A nanobody against a fimbrial-type adhesion domain

A surface that mixes greasy side chains with hydroxyls and charges poses a chemical problem: a binder must cover the nonpolar parts without stripping water from polar groups it cannot repay. Here that surface is a patch of strands and loops on a fimbrial-type adhesion domain-containing protein from Enterobacterales. All structures and binding outcomes below are computed predictions, and none comes from an assay.

Target: MKNRLWKSTSGLFLLAALSSTASAAGDQTAVMVTANVVASPCVVLSPNLTIPLGNIEASTLESANVYTAWSEMTSTATIKLANCPAGTTEVLMTFTGPPDPNGGVGSFLNMDTGTGAATNVSVQLKPSGSTDPIRNNEVMDIPIETGAALIPLSARLYTKSGGVTPGRVSSVINVAFSYK

Starting nanobody: QVQLVESGGGSVQAGGSLRLSCAASGRTSSLELVAWFRQAPGKERENVAVILADPPIGYYAESVKGRFTISRDNAKNTVYLQMNSLKPEDTAVYYCAATDKYTTRFSKPESYDYWGQGTQVTVSS

Structure prediction before any mutation:
Amino acid sequence: MKNRLWKSTSGLFLLAALSSTASAAGDQTAVMVTANVVASPCVVLSPNLTIPLGNIEASTLESANVYTAWSEMTSTATIKLANCPAGTTEVLMTFTGPPDPNGGVGSFLNMDTGTGAATNVSVQLKPSGSTDPIRNNEVMDIPIETGAALIPLSARLYTKSGGVTPGRVSSVINVAFSYK
Amino acid sequence: QVQLVESGGGSVQAGGSLRLSCAASGRTSSLELVAWFRQAPGKERENVAVILADPPIGYYAESVKGRFTISRDNAKNTVYLQMNSLKPEDTAVYYCAATDKYTTRFSKPESYDYWGQGTQVTVSS
Repeated sequence: MKNRLWKSTSGLFLLAALSSTASAAGDQTAVMVTANVVASPCVVLSPNLTIPLGNIEASTLESANVYTAWSEMTSTATIKLANCPAGTTEVLMTFTGPPDPNGGVGSFLNMDTGTGAATNVSVQLKPSGSTDPIRNNEVMDIPIETGAALIPLSARLYTKSGGVTPGRVSSVINVAFSYK
Repeated sequence: QVQLVESGGGSVQAGGSLRLSCAASGRTSSLELVAWFRQAPGKERENVAVILADPPIGYYAESVKGRFTISRDNAKNTVYLQMNSLKPEDTAVYYCAATDKYTTRFSKPESYDYWGQGTQVTVSS
């Protein structure tokens, strides 16, 4: 019987904006990788992050093309990678979520569809050091220093059309890691 | 509003051990990153190790990995650097530094707001 040497796993982060109930941590099923891995992946500390955005004041989002303030970059809103092996110099992060087709560049869908969900609003995400919201499927390169990487995140609400109705906002943004 | 005081420096022969302490006072609940830096004469200050508040995981420069261990005791507001298998090239002034800001540049001195005055470590052949 062949023993599997080890399983390649991609870290899957579930990032929820304005949800007091985080989705269950995305468990990565084992994925068979056909290429040799030069270095083993870093350890992902606290793989589930929740960025609370508080209540929406509808009057602040009445006009088109308006944003709330960016959330604070707290410990619980920071991607933390540790124990990166020697020879690994950068982490590449791919941020993926459902884009908001009515929200413009860098806008993720409010996934809450229930009664009381906010309308006409999308979620934007900005990693530390960026001036712009990250786009769906955008890859971000972060240097690994002292065997580690720390990536603080901020989120905000945005409305392209205005006329936001108050309510719940929930958006799940996945982060996939690769290394070089 | 945070003061850091290092202690535990001294002289030791190569292969020996020392334990440095960094005692923090003031508004210590805001210390998210605590680091040890060192500076040898004529050289730039370099990061040795960093520890997070939560989880309290240590990060290490390659030159000290496997020999040095950073730890923190939040009840005492103290961070330790256990230095084992010391080499003459470890001779430097060691500084404790802290910040309440998360940053991707956590190995850089300019990312830290609070600094101790330093403690001398001398490793003789």

Numbering runs sequentially along each chain, without an antibody numbering scheme. Each step alters the parent, the best design so far. Replacements are always in the nanobody.

1. D54E changes a CDR2 residue with a backbone hydrogen bond to target K80. Y102M changes a CDR3 residue that hydrogen-bonds to target S75 and packs against S75, T78, K80 and P152. Is the variant predicted to bind more strongly? Yes, far more strongly, and it becomes the parent. E54 makes a backbone hydrogen bond to target S75 and touches T76, while M102 lies against M73, T74, S75, T78 and P152. Binder E32 gains hydrogen bonds to S75. Flexible methionine may fit this loop better than a ring, though neither replacement can be credited separately.

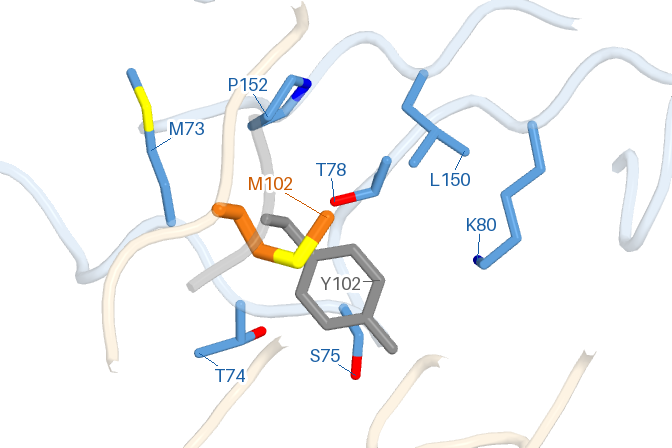
Y102M beside target M73, T74, S75, T78, K80 and P152, with the old side chain gray, the new one orange and target residues blue. Each close-up shows one of several predicted models, with close polar atoms joined by dashes; the text follows the consensus of the predictions, so the two can differ.

2. Y59F alters a CDR2 ring resting on target A148 and L150, and S107F replaces a CDR3 serine hydrogen-bonded to target E145. Does predicted binding go up, go down or stay flat? Up, and both replacements carry forward. F59 keeps the same partners, and F107 packs against E145. Binder E54 now bonds to target K80 and M102 reaches L150, while E32 loses its contacts. Added nonpolar contact may outweigh the lost hydrogen bonds.

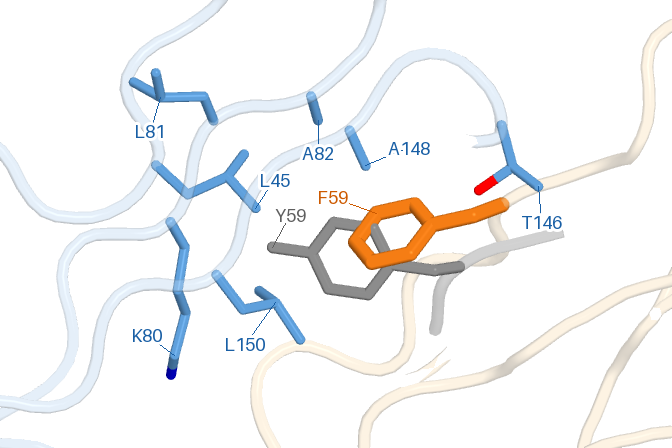
Y59F near target L45, K80, A148 and L150.

3. F59L and F106M remove two rings that touch target A148 and L150; F106, in CDR3, also touches E145. Does this loosen the predicted hold? Yes, greatly, so the parent stays. The variant has no reliable pose from which to read contacts. Both new side chains are hydrophobic, which suggests that shape matters at one or both positions.

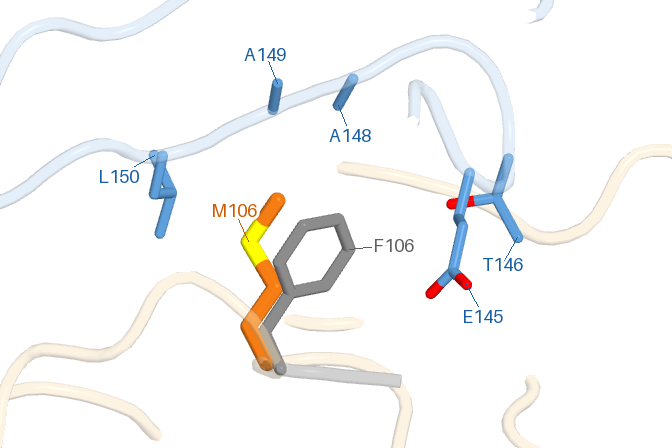
F106M near target E145, A148 and L150.

4. P55V replaces a CDR2 proline lying against target L45, and F106V shrinks the residue covering E145, A148 and L150. Is binding expected to strengthen? No, it appears far weaker, and the pair is dropped. V55 merely grazes target S75 and K80, V106 keeps only L150, and binder L52 leaves L150. Valine probably lacks the reach needed at 106, and losing proline may also reshape CDR2.

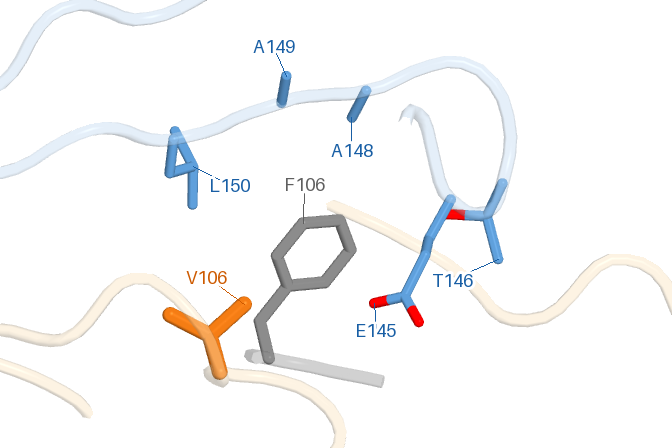
F106V near target E145, A148 and L150.

5. L52V shortens a CDR2 side chain on target L150, and T103A trims a CDR3 residue that only brushes L150 and P152. Is computed binding up, down or flat? Down, so neither is kept. V52 touches target K80 and L150, and A103 remains peripheral. Binder M102 loses L150, and F106 loses E145 and A148. The cost may lie in these neighbors, but it cannot be assigned to either replacement.

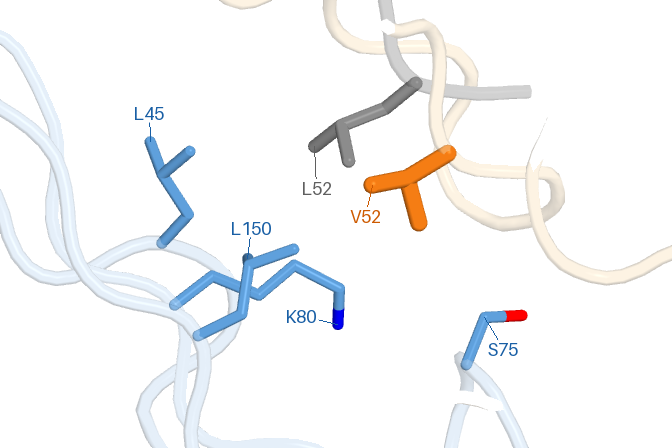
L52V near target L45, S75, K80 and L150.

6. F107M swaps the ring packed against target E145 for a flexible chain. Does it reduce the modelled hold? No, the hold is about the same, and the parent stands. M107 touches target E145 and T146, so an aromatic ring seems unnecessary here.

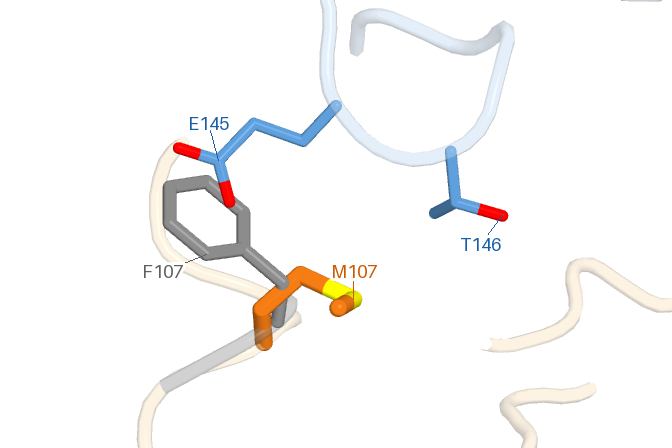
F107M beside target E145 and T146.

7. T103S removes a methyl group from a residue that skims target L150 and P152. Is stronger binding predicted? No, it appears comparable, and T103 stays. Serine makes the same faint contact, suggesting that the methyl contributes little.

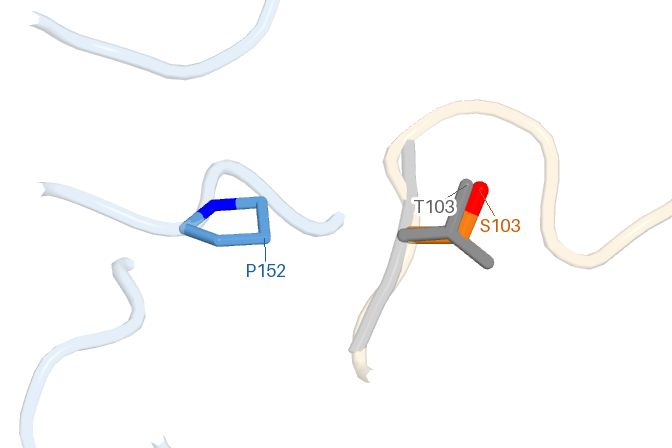
T103S near target P152.

8. T104Y enlarges a CDR3 residue that grazes target S128, L150, I151 and P152, while F106Q puts an amide in place of the ring on E145, A148 and L150. Which way does predicted binding move, if at all? Down, and the pair is discarded. The pose shifts. Y104 makes a backbone hydrogen bond to target S128 and packs on S128, G129, I142 and P143. Q106 touches L150 and bonds to its backbone, but binder L52 and M102 both lose L150. The new contacts apparently cannot make up for that lost cover.

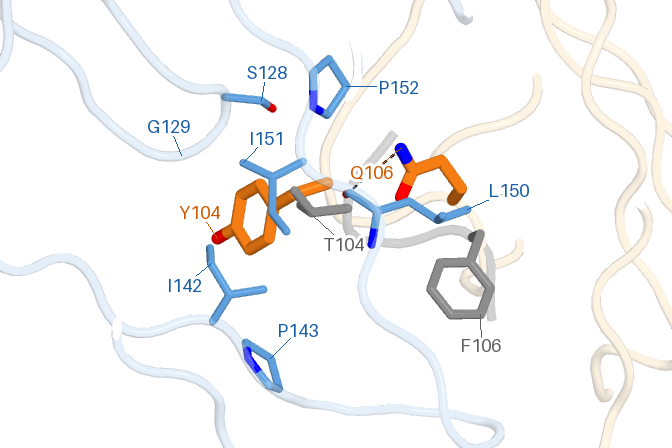
T104Y and F106Q near target S128, G129, I142, P143 and L150.

9. F106S alone puts a small polar residue where the ring meets target E145, A148 and L150. Does the predicted hold weaken? Yes, so F106 remains. Serine hardly reaches L150, binder L52 and M102 lose it too, and E54 loses its bond to target K80. This single replacement suggests that the ring both covers a nonpolar patch and steadies the surrounding interface.

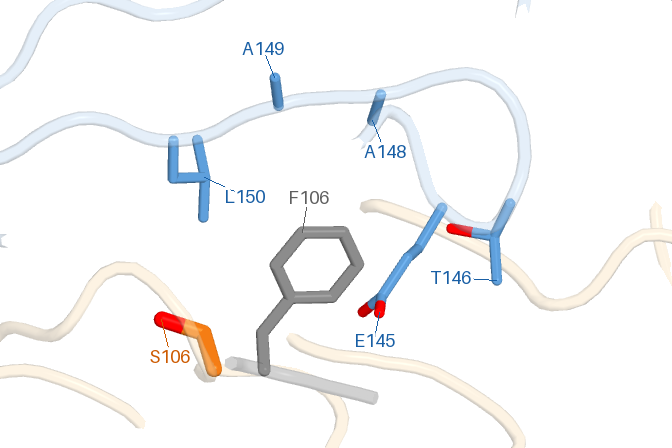
F106S near target E145, A148 and L150.

10. L33D introduces a charge at a CDR1 position that brushes target L150, and E54Y enlarges the residue with a backbone bond to K80. Is the variant expected to bind more strongly? No, it appears far weaker and is set aside. With no dependable pose, contacts offer no explanation. A carboxylate near leucine or a crowded tyrosine could each be responsible.

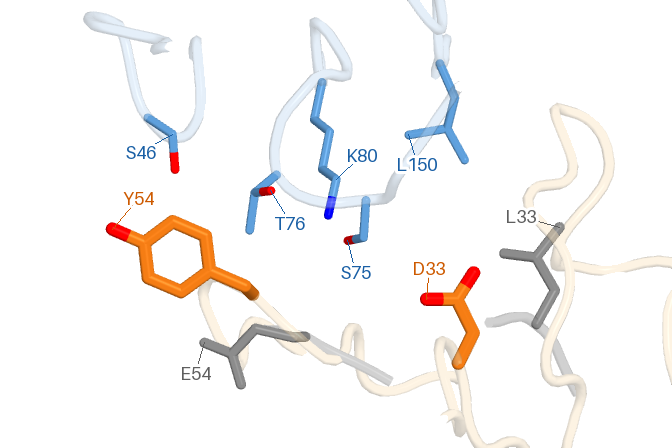
E54Y and L33D near target S46, S75, T76, K80 and L150.

11. T104M lengthens the residue that lightly touches target S128, L150, I151 and P152. Does modelled binding rise, fall or hold level? It rises, and this variant becomes the parent. M104 packs against target S128 and I142, and binder E32 settles on S75. Methionine probably helps by reaching nonpolar surface that threonine cannot. Tyrosine also reached I142 in step 8, where F106Q may have masked any benefit.

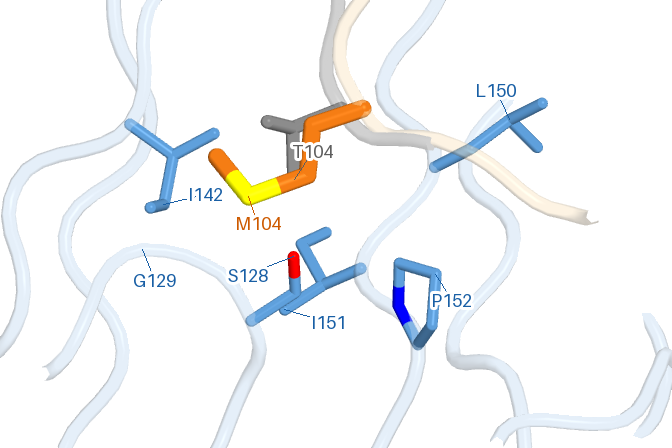
T104M near target S128, I142, L150, I151 and P152.

12. F106S removes the ring on target E145, A148 and L150, and F107L replaces its neighbor on E145. Is the predicted hold reduced? Yes, sharply, and the parent is retained. S106 scarcely touches L150, though L107 keeps E145. Binder P55 loses target L45, and M102 loses L150. Step 9 makes F106S a likely cause, although leucine may add to the loss.

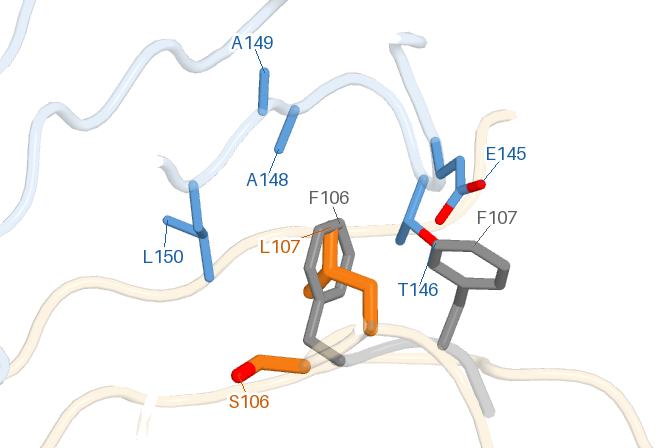
F106S and F107L near target E145, T146, A148 and L150.

13. L52V and I57V shorten CDR2 side chains resting on target L150 and L45, respectively. Is binding predicted to improve? No, it appears comparable, and neither is adopted. The pose shifts, with V52 on target S75 and L150 and V57 still on L45, while binder P55 loses L45. Smaller hydrophobic residues seem tolerable in this combination, so step 5 does not rule out valine at 52.

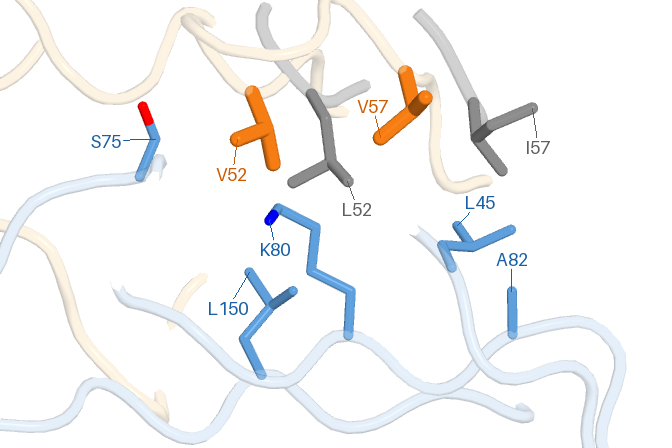
L52V and I57V near target L45, S75, K80, A82 and L150.

14. M102F puts a ring in place of the chain lying along target T74, S75, T78 and L150. Is the computed effect on binding up, down or flat? Down, so methionine stays. F102 gains target K80 and P152 but loses T74, much like the original tyrosine. Binder E32 loses S75, and F106 loses E145. A rigid ring probably follows this loop less well, in keeping with step 1.

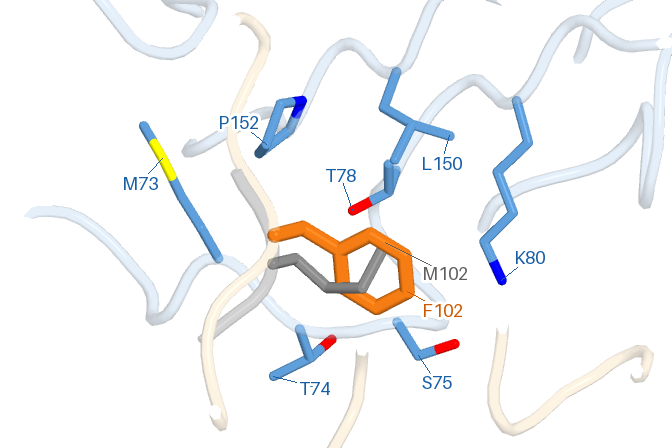
M102F near target T74, S75, T78, K80, L150 and P152.

15. P55S replaces the proline that packs against target L45. Does the expected hold loosen? Yes, and the replacement is dropped. S55 finds no lasting contact, the pose shifts, and binder E54 loses its bond to target K80. Valine in step 4 also failed to keep L45, so proline likely supplies both packing and a useful backbone shape.

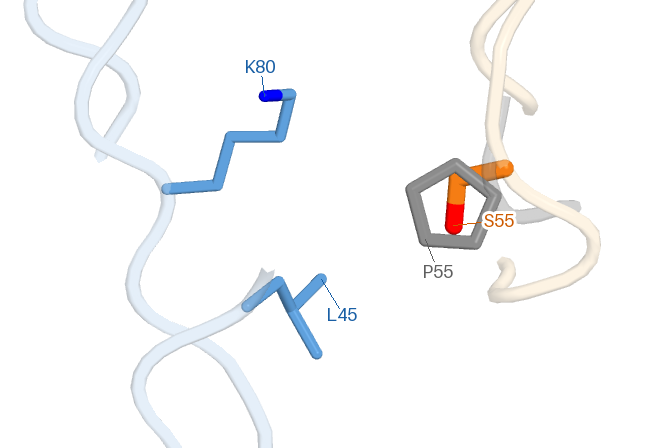
P55S near target L45 and K80.

The best design comes from step 11 and carries D54E, Y59F, Y102M, T104M and S107F. Its interface is modelled with confidence, and it is predicted to bind far more strongly than the start.

Final nanobody: QVQLVESGGGSVQAGGSLRLSCAASGRTSSLELVAWFRQAPGKERENVAVILAEPPIGFYAESVKGRFTISRDNAKNTVYLQMNSLKPEDTAVYYCAATDKMTMRFFKPESYDYWGQGTQVTVSS

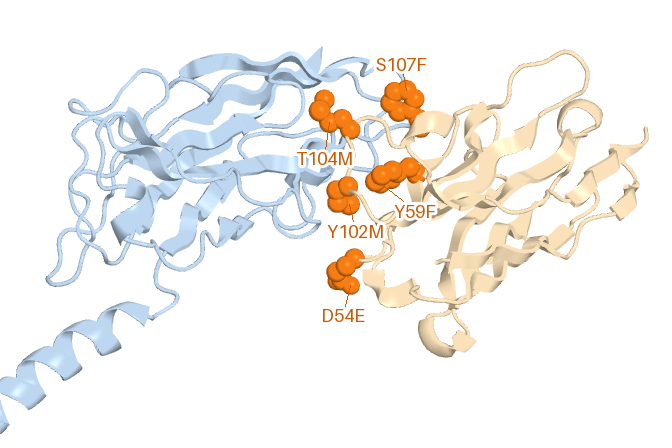
The final complex, with the target pale blue, the binder pale orange and side chains that differ from the start as orange spheres.

The predictions favor nonpolar cover around target L150, supplied by binder L52, F59, M102 and F106. Position 106 has the strongest case for phenylalanine, since every variant lacking it fares worse. Methionine is favored at 102, along target T74, S75 and T78, and at 104, reaching S128 and I142. Proline suits 55, with I57 beside it on target L45, while E54 offers a backbone hydrogen bond to K80. Position 107 accepts phenylalanine or methionine against target E145, and 103 accepts threonine or serine. The predictions argue against small or polar residues at 106, a ring at 102, losing the proline at 55, and combining aspartate at 33 with tyrosine at 54.